Q: What is the target, and where does the binder sit on it?

A: It is a DUF385 domain-containing protein, possibly just one domain of it. The site consists mostly of beta strands, with a few loop residues and the end of the chain. Every structure and outcome discussed here is a computational prediction, with no measurement behind it.

Q: Here is the target sequence: MEIQDGTCRAVLVTTGRKSGKEHAVKIRVVIHKGKFYFSRRNPDSDWLKNALCNPNVMIEYQGNIIAGTALLVNDQELCKKISQLKYSDKRSEESRIVLEVNPCE

The starting design, a helical minibinder of 80 residues, is: MAEKYQRAFRRVARMFIRKVRRSPKLSKATKRRLIRIIKRMLRRLLKKYPNDSSKRELYRALLKFMREGRRMIRLAEKSQ

In silico complex, binder last:
Amino acid sequence: MEIQDGTCRAVLVTTGRKSGKEHAVKIRVVIHKGKFYFSRRNPDSDWLKNALCNPNVMIEYQGNIIAGTALLVNDQELCKKISQLKYSDKRSEESRIVLEVNPCE
Amino acid sequence: MAEKYQRAFRRVARMFIRKVRRSPKLSKATKRRLIRIIKRMLRRLLKKYPNDSSKRELYRALLKFMREGRRMIRLAEKSQ
Repeated sequence: MEIQDGTCRAVLVTTGRKSGKEHAVKIRVVIHKGKFYFSRRNPDSDWLKNALCNPNVMIEYQGNIIAGTALLVNDQELCKKISQLKYSDKRSEESRIVLEVNPCE
Repeated sequence: MAEKYQRAFRRVARMFIRKVRRSPKLSKATKRRLIRIIKRMLRRLLKKYPNDSSKRELYRALLKFMREGRRMIRLAEKSQ
């Protein structure tokens, strides 16, 4: 499967940290060098907290099912780069909380 | 639809087999046993979810496979 860089909508599936049940949300994703980046200003988002609690996640992308492992991006230069890739206006200068999902090889 | 999930199941299994092979904590005998178990788990998943499974069932199965495989490897490494 070939993953092309760009910005698109995808479904992120996480495991509910309390319920243990699947939670699926359709959100914008930045694909950069074969990895999936999900960003949010609000740290209180359920999908973010779920993925940090249980890093086993899935992405539905262009009809494909991609299993992956999530981690929080601590590199602030990368966080800024993701914002620059996601936005073309003033939001491109804002740092956001960024979740990196590495597809299973 | 089923083909996409089968591909995902296979990719997860390959990841676990690679992780087992690369583990410095596992004996050769344990590595062989774990790889056999992972392959059996994969075969059962591929038979259980051929074509008509609901999307929710497939999400659950894939996520469960990821959790169980990771847990099994971790426990085996601890027991060495």

How do they meet?

A: Binder helix 1 lies against target Gly63, Ile65, Cys104 and Glu105. Helix 3 covers target Val13, Val57, Met58 and Ala67, with polar links to Glu22, Asn56 and Glu60. Each variant is built on and compared with the reference, the best design so far, beginning with this one.

Q: What does the binder substitution R60Y do?

A: R60Y ranks far lower. Binder Arg60, in helix 3, rests against target Glu22 and forms a salt bridge with it. With tyrosine, the model finds no reliable placement for the binder, plausibly because a neutral ring cannot replace that charge pairing.

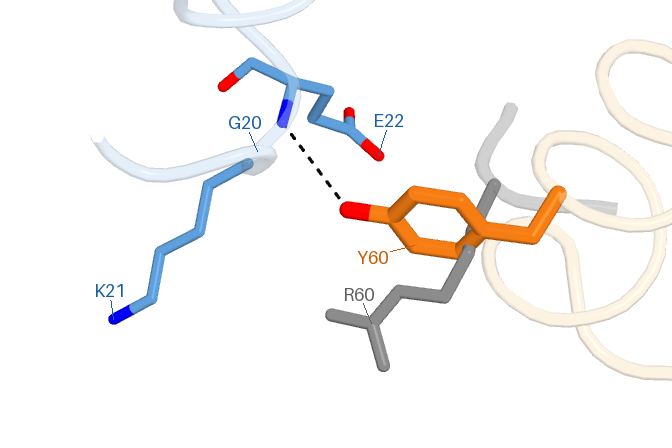
R60Y near target Gly20, Lys21 and Glu22, with the old side chain gray, the new one orange and target residues blue. Throughout, dashed lines are the polar contacts of just the one model drawn; the text follows the consensus of the predictions, so the two can differ.

Q: And R60E?

A: R60E is expected to hurt badly, and the binding arrangement becomes uncertain. Glutamate puts a negative charge where the binder faces target Glu22, probably turning attraction into repulsion.

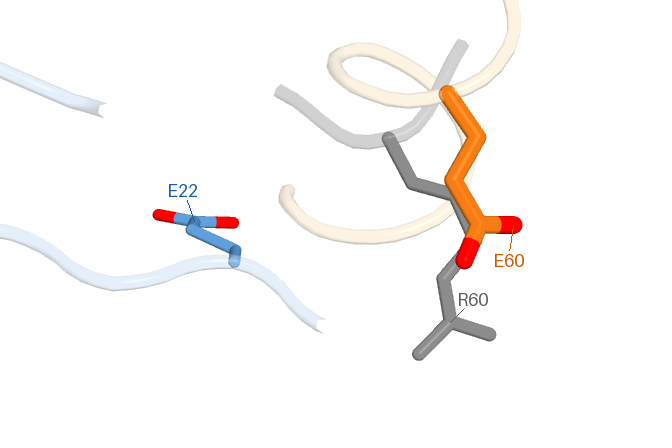
R60E beside target Glu22.

Q: How does A8L+Y59N fare?

A: It comes out far behind in the prediction. In the reference, binder Ala8 in helix 1 touches target Ile65, while binder Tyr59 in helix 3 lies on target Val13 and Met58 and hydrogen-bonds to Glu60. The variant has no convincing fit. Leucine may crowd its spot, or asparagine may be too small to replace the ring; the two effects cannot be separated.

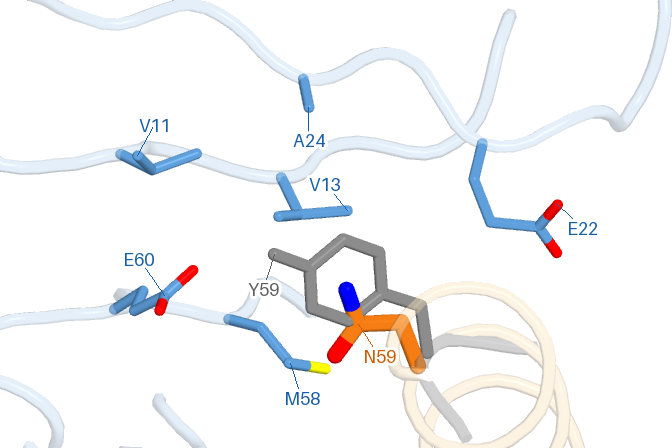
Y59N, laid onto the reference pose, near target Val13, Met58 and Glu60.

Q: What about K4N+Y59E?

A: This variant is much less likely to bind, by the model, and its position is unresolved. Binder Lys4, in helix 1, normally touches target Gly63 and hydrogen-bonds to its backbone. Asparagine may fall short of it, while binder Glu59 would bring an acid near target Glu60. Losing the aromatic ring is again a suspect, though not isolated.

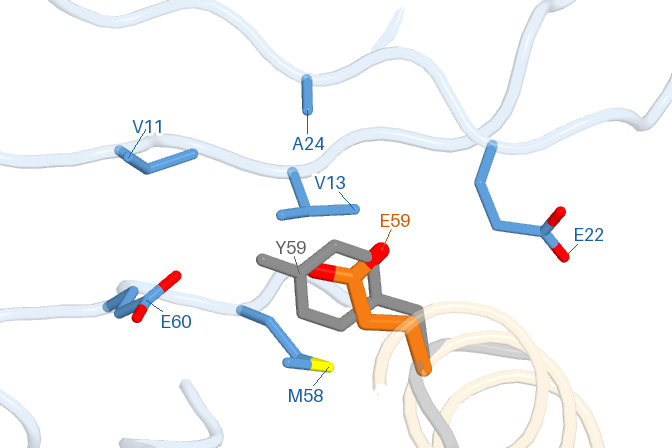
Y59E, overlaid on the reference pose, near target Val13, Met58 and Glu60.

Q: What happens with R67H?

A: R67H ranks lower. Binder Arg67, in helix 3, only grazes target Thr15, Asn54 and Asn56; histidine grazes Asn56 alone, while binder Tyr5 gains contact with target Met58. Shorter reach may matter, but such faint contacts explain little.

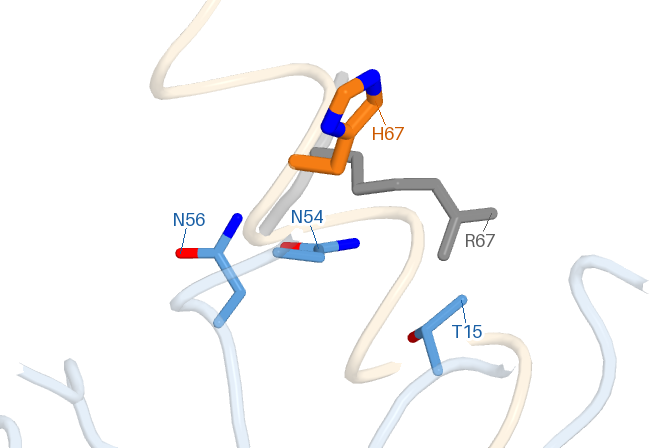
R67H with target Thr15, Asn54 and Asn56.

Q: And V12D?

A: V12D is expected to hurt greatly. Binder Val12, in helix 1, sits just within reach of target Ala67 and Cys104. Aspartate leaves no dependable complex, perhaps because a charge is costly to strip of water beside these nonpolar residues.

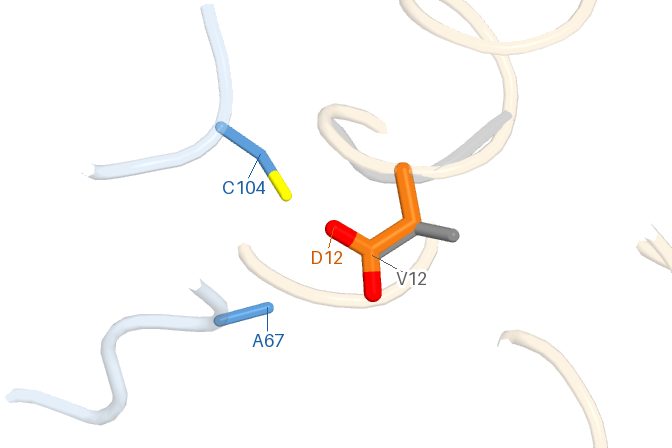
V12D, laid onto the reference pose, beside target Ala67 and Cys104.

Q: How does R18E+L62A compare?

A: It comes out behind in the prediction. Binder Arg18, in helix 1, makes a salt bridge and a backbone hydrogen bond with target Glu105; glutamate keeps neither, although binder Arg14 picks up a bond to that backbone. Binder Leu62, in helix 3, spans target Met58 and Ala67, whereas alanine reaches only Met58. Binder Tyr59 and Arg60 also lose their packing against target Met58 and Glu22, respectively. Either substitution could be responsible.

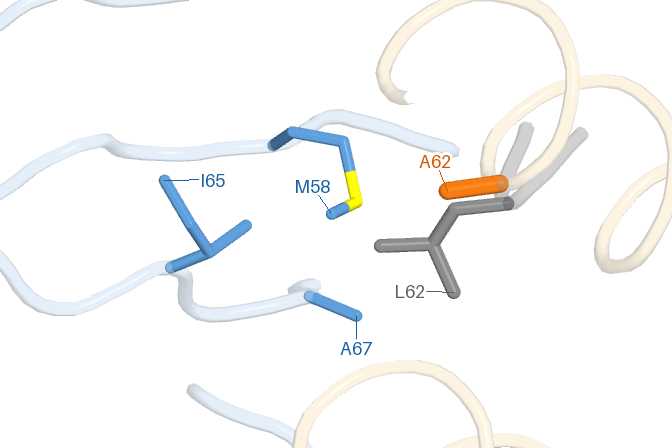
L62A facing target Met58, Ile65 and Ala67.

Q: What does R60N give?

A: R60N ranks far lower, with no trustworthy placement. Asparagine is polar but short and neutral. Together with tyrosine and glutamate, it suggests that this position needs a long, positive side chain to pair with target Glu22.

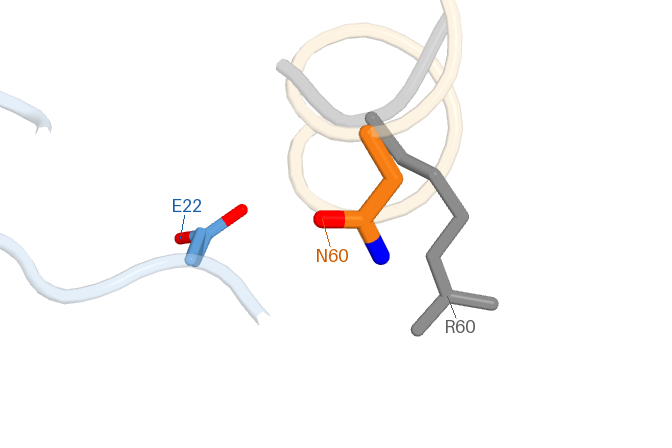
R60N beside target Glu22.

Q: And A29G?

A: A29G is expected to hurt. Neither residue at this helix 2 position makes lasting contact with the target, so the interface offers no explanation. Glycine's flexibility may destabilize the helix.

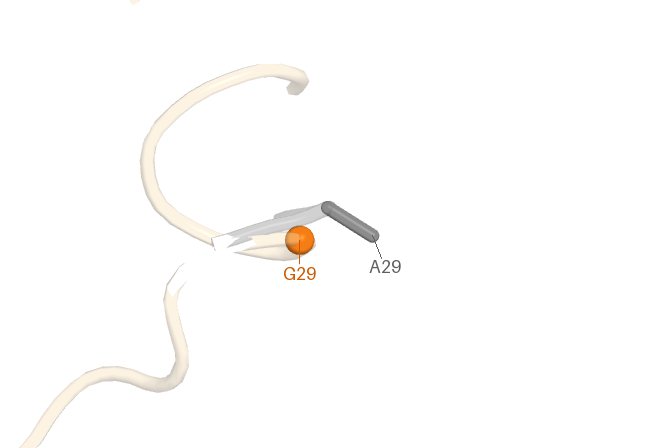
A29G, with no target residue near enough to draw.

Q: What about R18F+L62S?

A: By the model, it is far less likely to bind, and no clear arrangement emerges. Phenylalanine cannot reproduce binder Arg18's salt bridge to target Glu105, and small, polar serine seems a poor match for target Met58 and Ala67. Their separate costs are unknown. The starting design remains the reference.

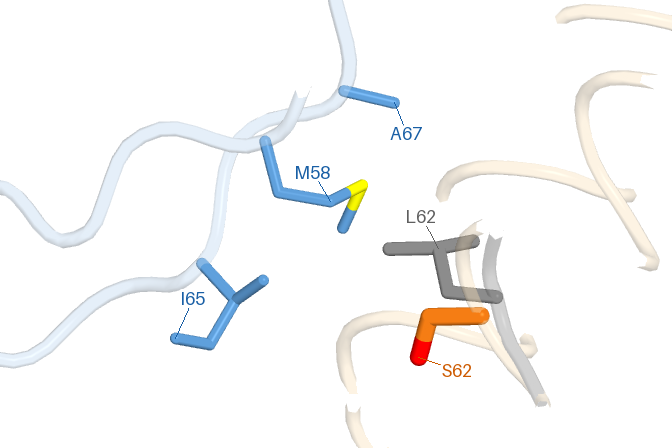
L62S facing target Met58, Ile65 and Ala67.

Q: How does L63I do?

A: L63I ranks higher and becomes the reference. Binder Leu63, in helix 3, contacts target Val57; isoleucine contacts Asn56 as well. Binder Tyr5 gains target Met58, binder Arg11 gains target Met1, and binder Tyr59 switches its hydrogen bond from target Glu60 to the Thr14 backbone. Isoleucine branches closer to the main chain, which may seat the helix more snugly on the strands.

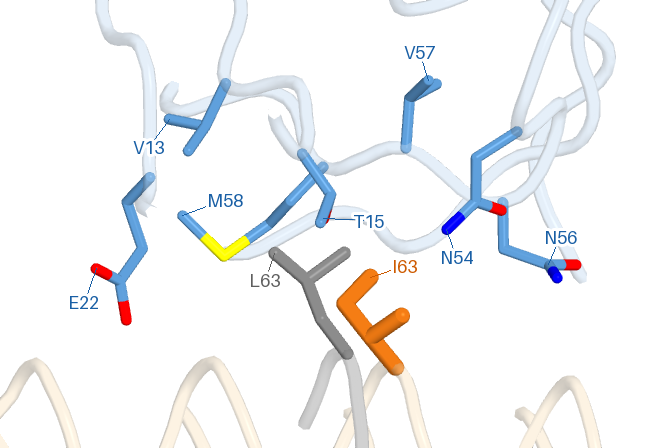
L63I among target residues including Asn56, Val57 and Met58.

Q: What does K4R change?

A: K4R ranks about level with the reference and is not kept. Arginine preserves the hydrogen bond to the target Gly63 backbone but loses lysine's packing there. Either long, positive side chain seems acceptable.

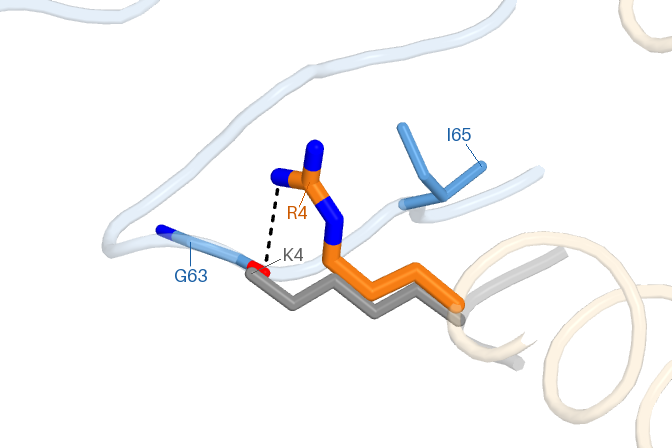
K4R near target Gly63 and Ile65.

Q: And Y5W?

A: Y5W comes out ahead in the prediction and joins L63I in the reference. Both rings at this helix 1 position lie against target Met58 and Ile65, but the larger tryptophan probably covers that hydrophobic patch more fully. Binder Lys4 loses its contacts with target Gly63, suggesting they are dispensable.

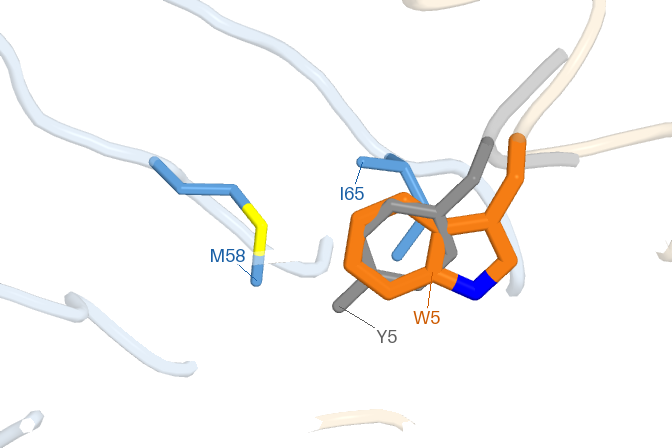
Y5W against target Met58 and Ile65.

Q: What happens with R14Y?

A: R14Y is expected to hurt severely. Binder Arg14, in helix 1, only brushes target Glu105, yet the tyrosine variant cannot be placed with confidence. That light contact hardly explains the drop; longer-range attraction to the acidic chain end may contribute.

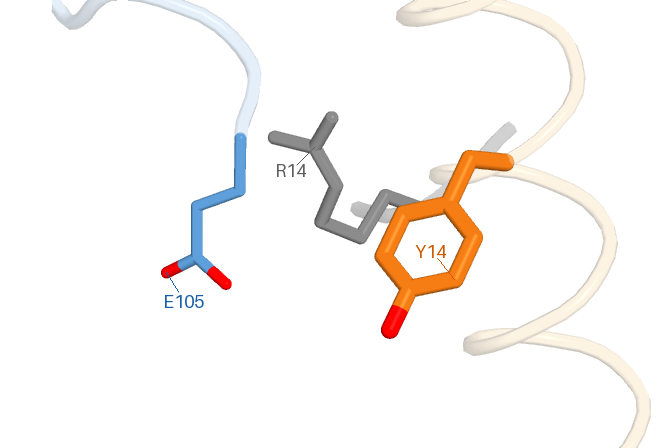
R14Y near target Glu105.

Q: How about R11K+I63L?

A: The pair ranks far lower. Binder Arg11, in helix 1, contacts target Met1 and Glu105, while lysine keeps only Glu105. Restoring binder Leu63 trades target Asn56 for Met58 and retains Val57. Binder Tyr59's hydrogen bond returns from target Thr14 to Glu60, binder Lys4 shifts from target Ile65 to Gly63, and binder Val12 loses target Cys104. Undoing L63I probably contributes, but lysine may too.

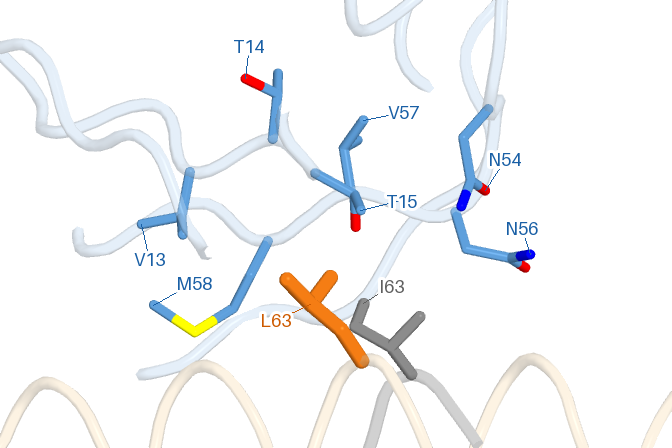
I63L among target residues including Asn56, Val57 and Met58.

Q: And V12L?

A: V12L comes out far behind in the prediction. Binder Val12 rests on target Cys104 in the current reference; leucine does too, and binder Met15 even gains target Glu105. The contacts do not account for the loss. Considering aspartate as well, this position may need a side chain both compact and nonpolar.

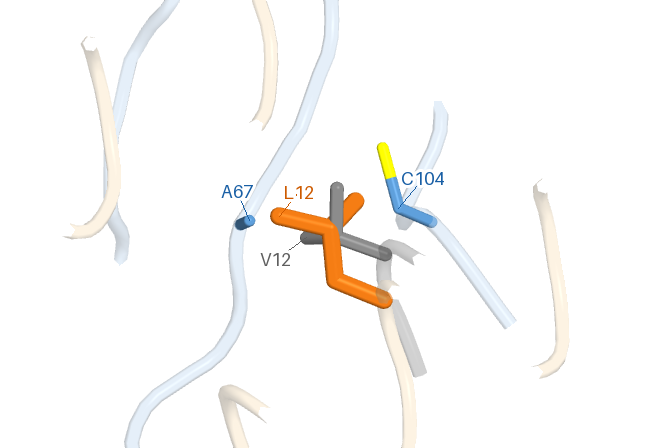
V12L beside target Ala67 and Cys104.

Q: What does R11V+K55E do?

A: It makes the design much less likely to bind, by the model, and leaves the docking uncertain. Valine lacks the reach of binder Arg11 toward target Met1 and Glu105. Binder Lys55, in helix 3, forms a salt bridge with target Glu60, which glutamate would presumably repel. Neither effect is isolated.

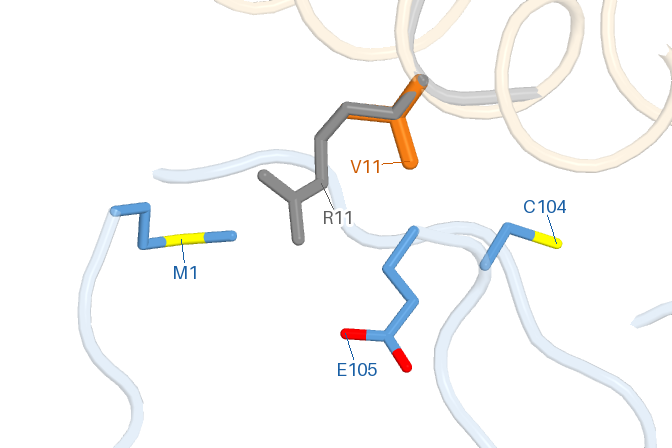
R11V, overlaid on the reference pose, near target Met1, Cys104 and Glu105.

Q: How does R11Q+R67Q fare?

A: R11Q+R67Q is expected to help, and both substitutions are carried forward. Binder Gln11 gives up arginine's packing against target Met1 and Glu105, merely skimming Ile65, Cys104 and Glu105. Binder Gln67 lightly touches target Asn54 and Asn56, where arginine touches only Asn56. These contacts do not explain the gain. Glutamine suits helices and might ease repulsion within this very positive binder, but neither substitution can be credited alone.

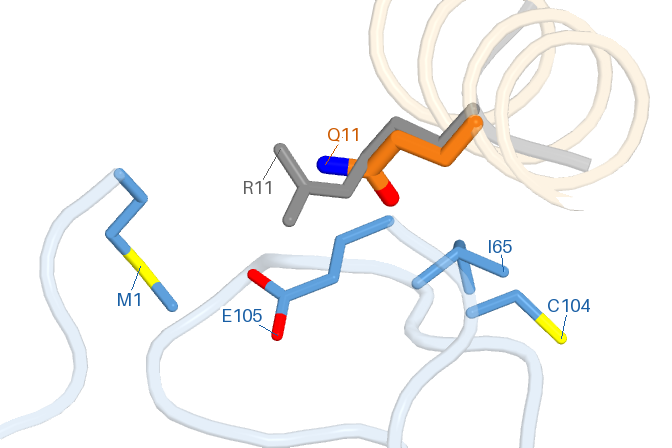
R11Q near target Met1, Ile65, Cys104 and Glu105.

Q: Which design is best overall?

A: The one carrying Y5W+R11Q+L63I+R67Q, which ranks far higher than the start and has a confidently predicted interface. Its sequence is: MAEKWQRAFRQVARMFIRKVRRSPKLSKATKRRLIRIIKRMLRRLLKKYPNDSSKRELYRALIKFMQEGRRMIRLAEKSQ

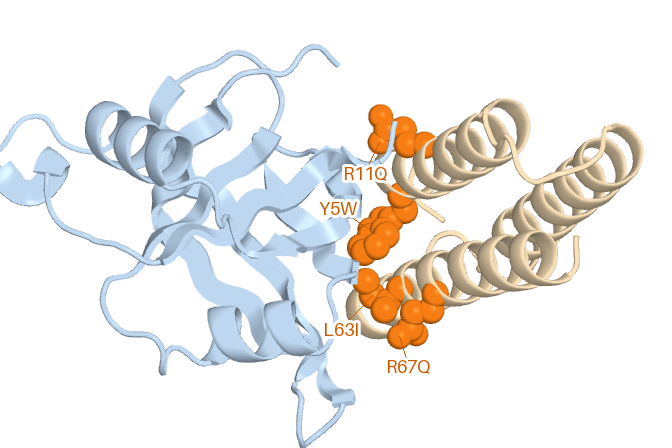
The final complex, with the target pale blue, the binder pale orange and side chains that differ from the start as orange spheres.

Q: What does this target want from a binder?

A: The predictions favor a closely fitted hydrophobic center. On helix 1, that means a large aromatic, Trp5, over target Met58 and Ile65, with binder Ala8 on target Ile65 and binder Val12 and Met15 on target Cys104. On helix 3, binder Leu62, beta-branched Ile63 and Met66 cover target Asn56 through Met58, Ala67 and Gly68. Binder Tyr59 supplies both a ring for packing and hydrogen bonds to the target strand from Val13 to Thr15.

Around that center, they favor long, positive side chains facing acids: binder Arg56 and Arg60 at target Glu22, binder Lys55 at target Glu60, and binder Arg18 at target Glu105. The evidence is clearest for Arg60. Neutral glutamines are favored as a pair at binder positions 11 and 67.

In the binder, the predictions argue against removing Arg60's charge, putting an acid or a bulkier residue at 12, or placing tyrosine at 14, glycine at 29 or histidine at 67. Shrinking Tyr59 or Leu62 and reversing the charge at 18 or 55 also look unfavorable, though that rests only on paired substitutions.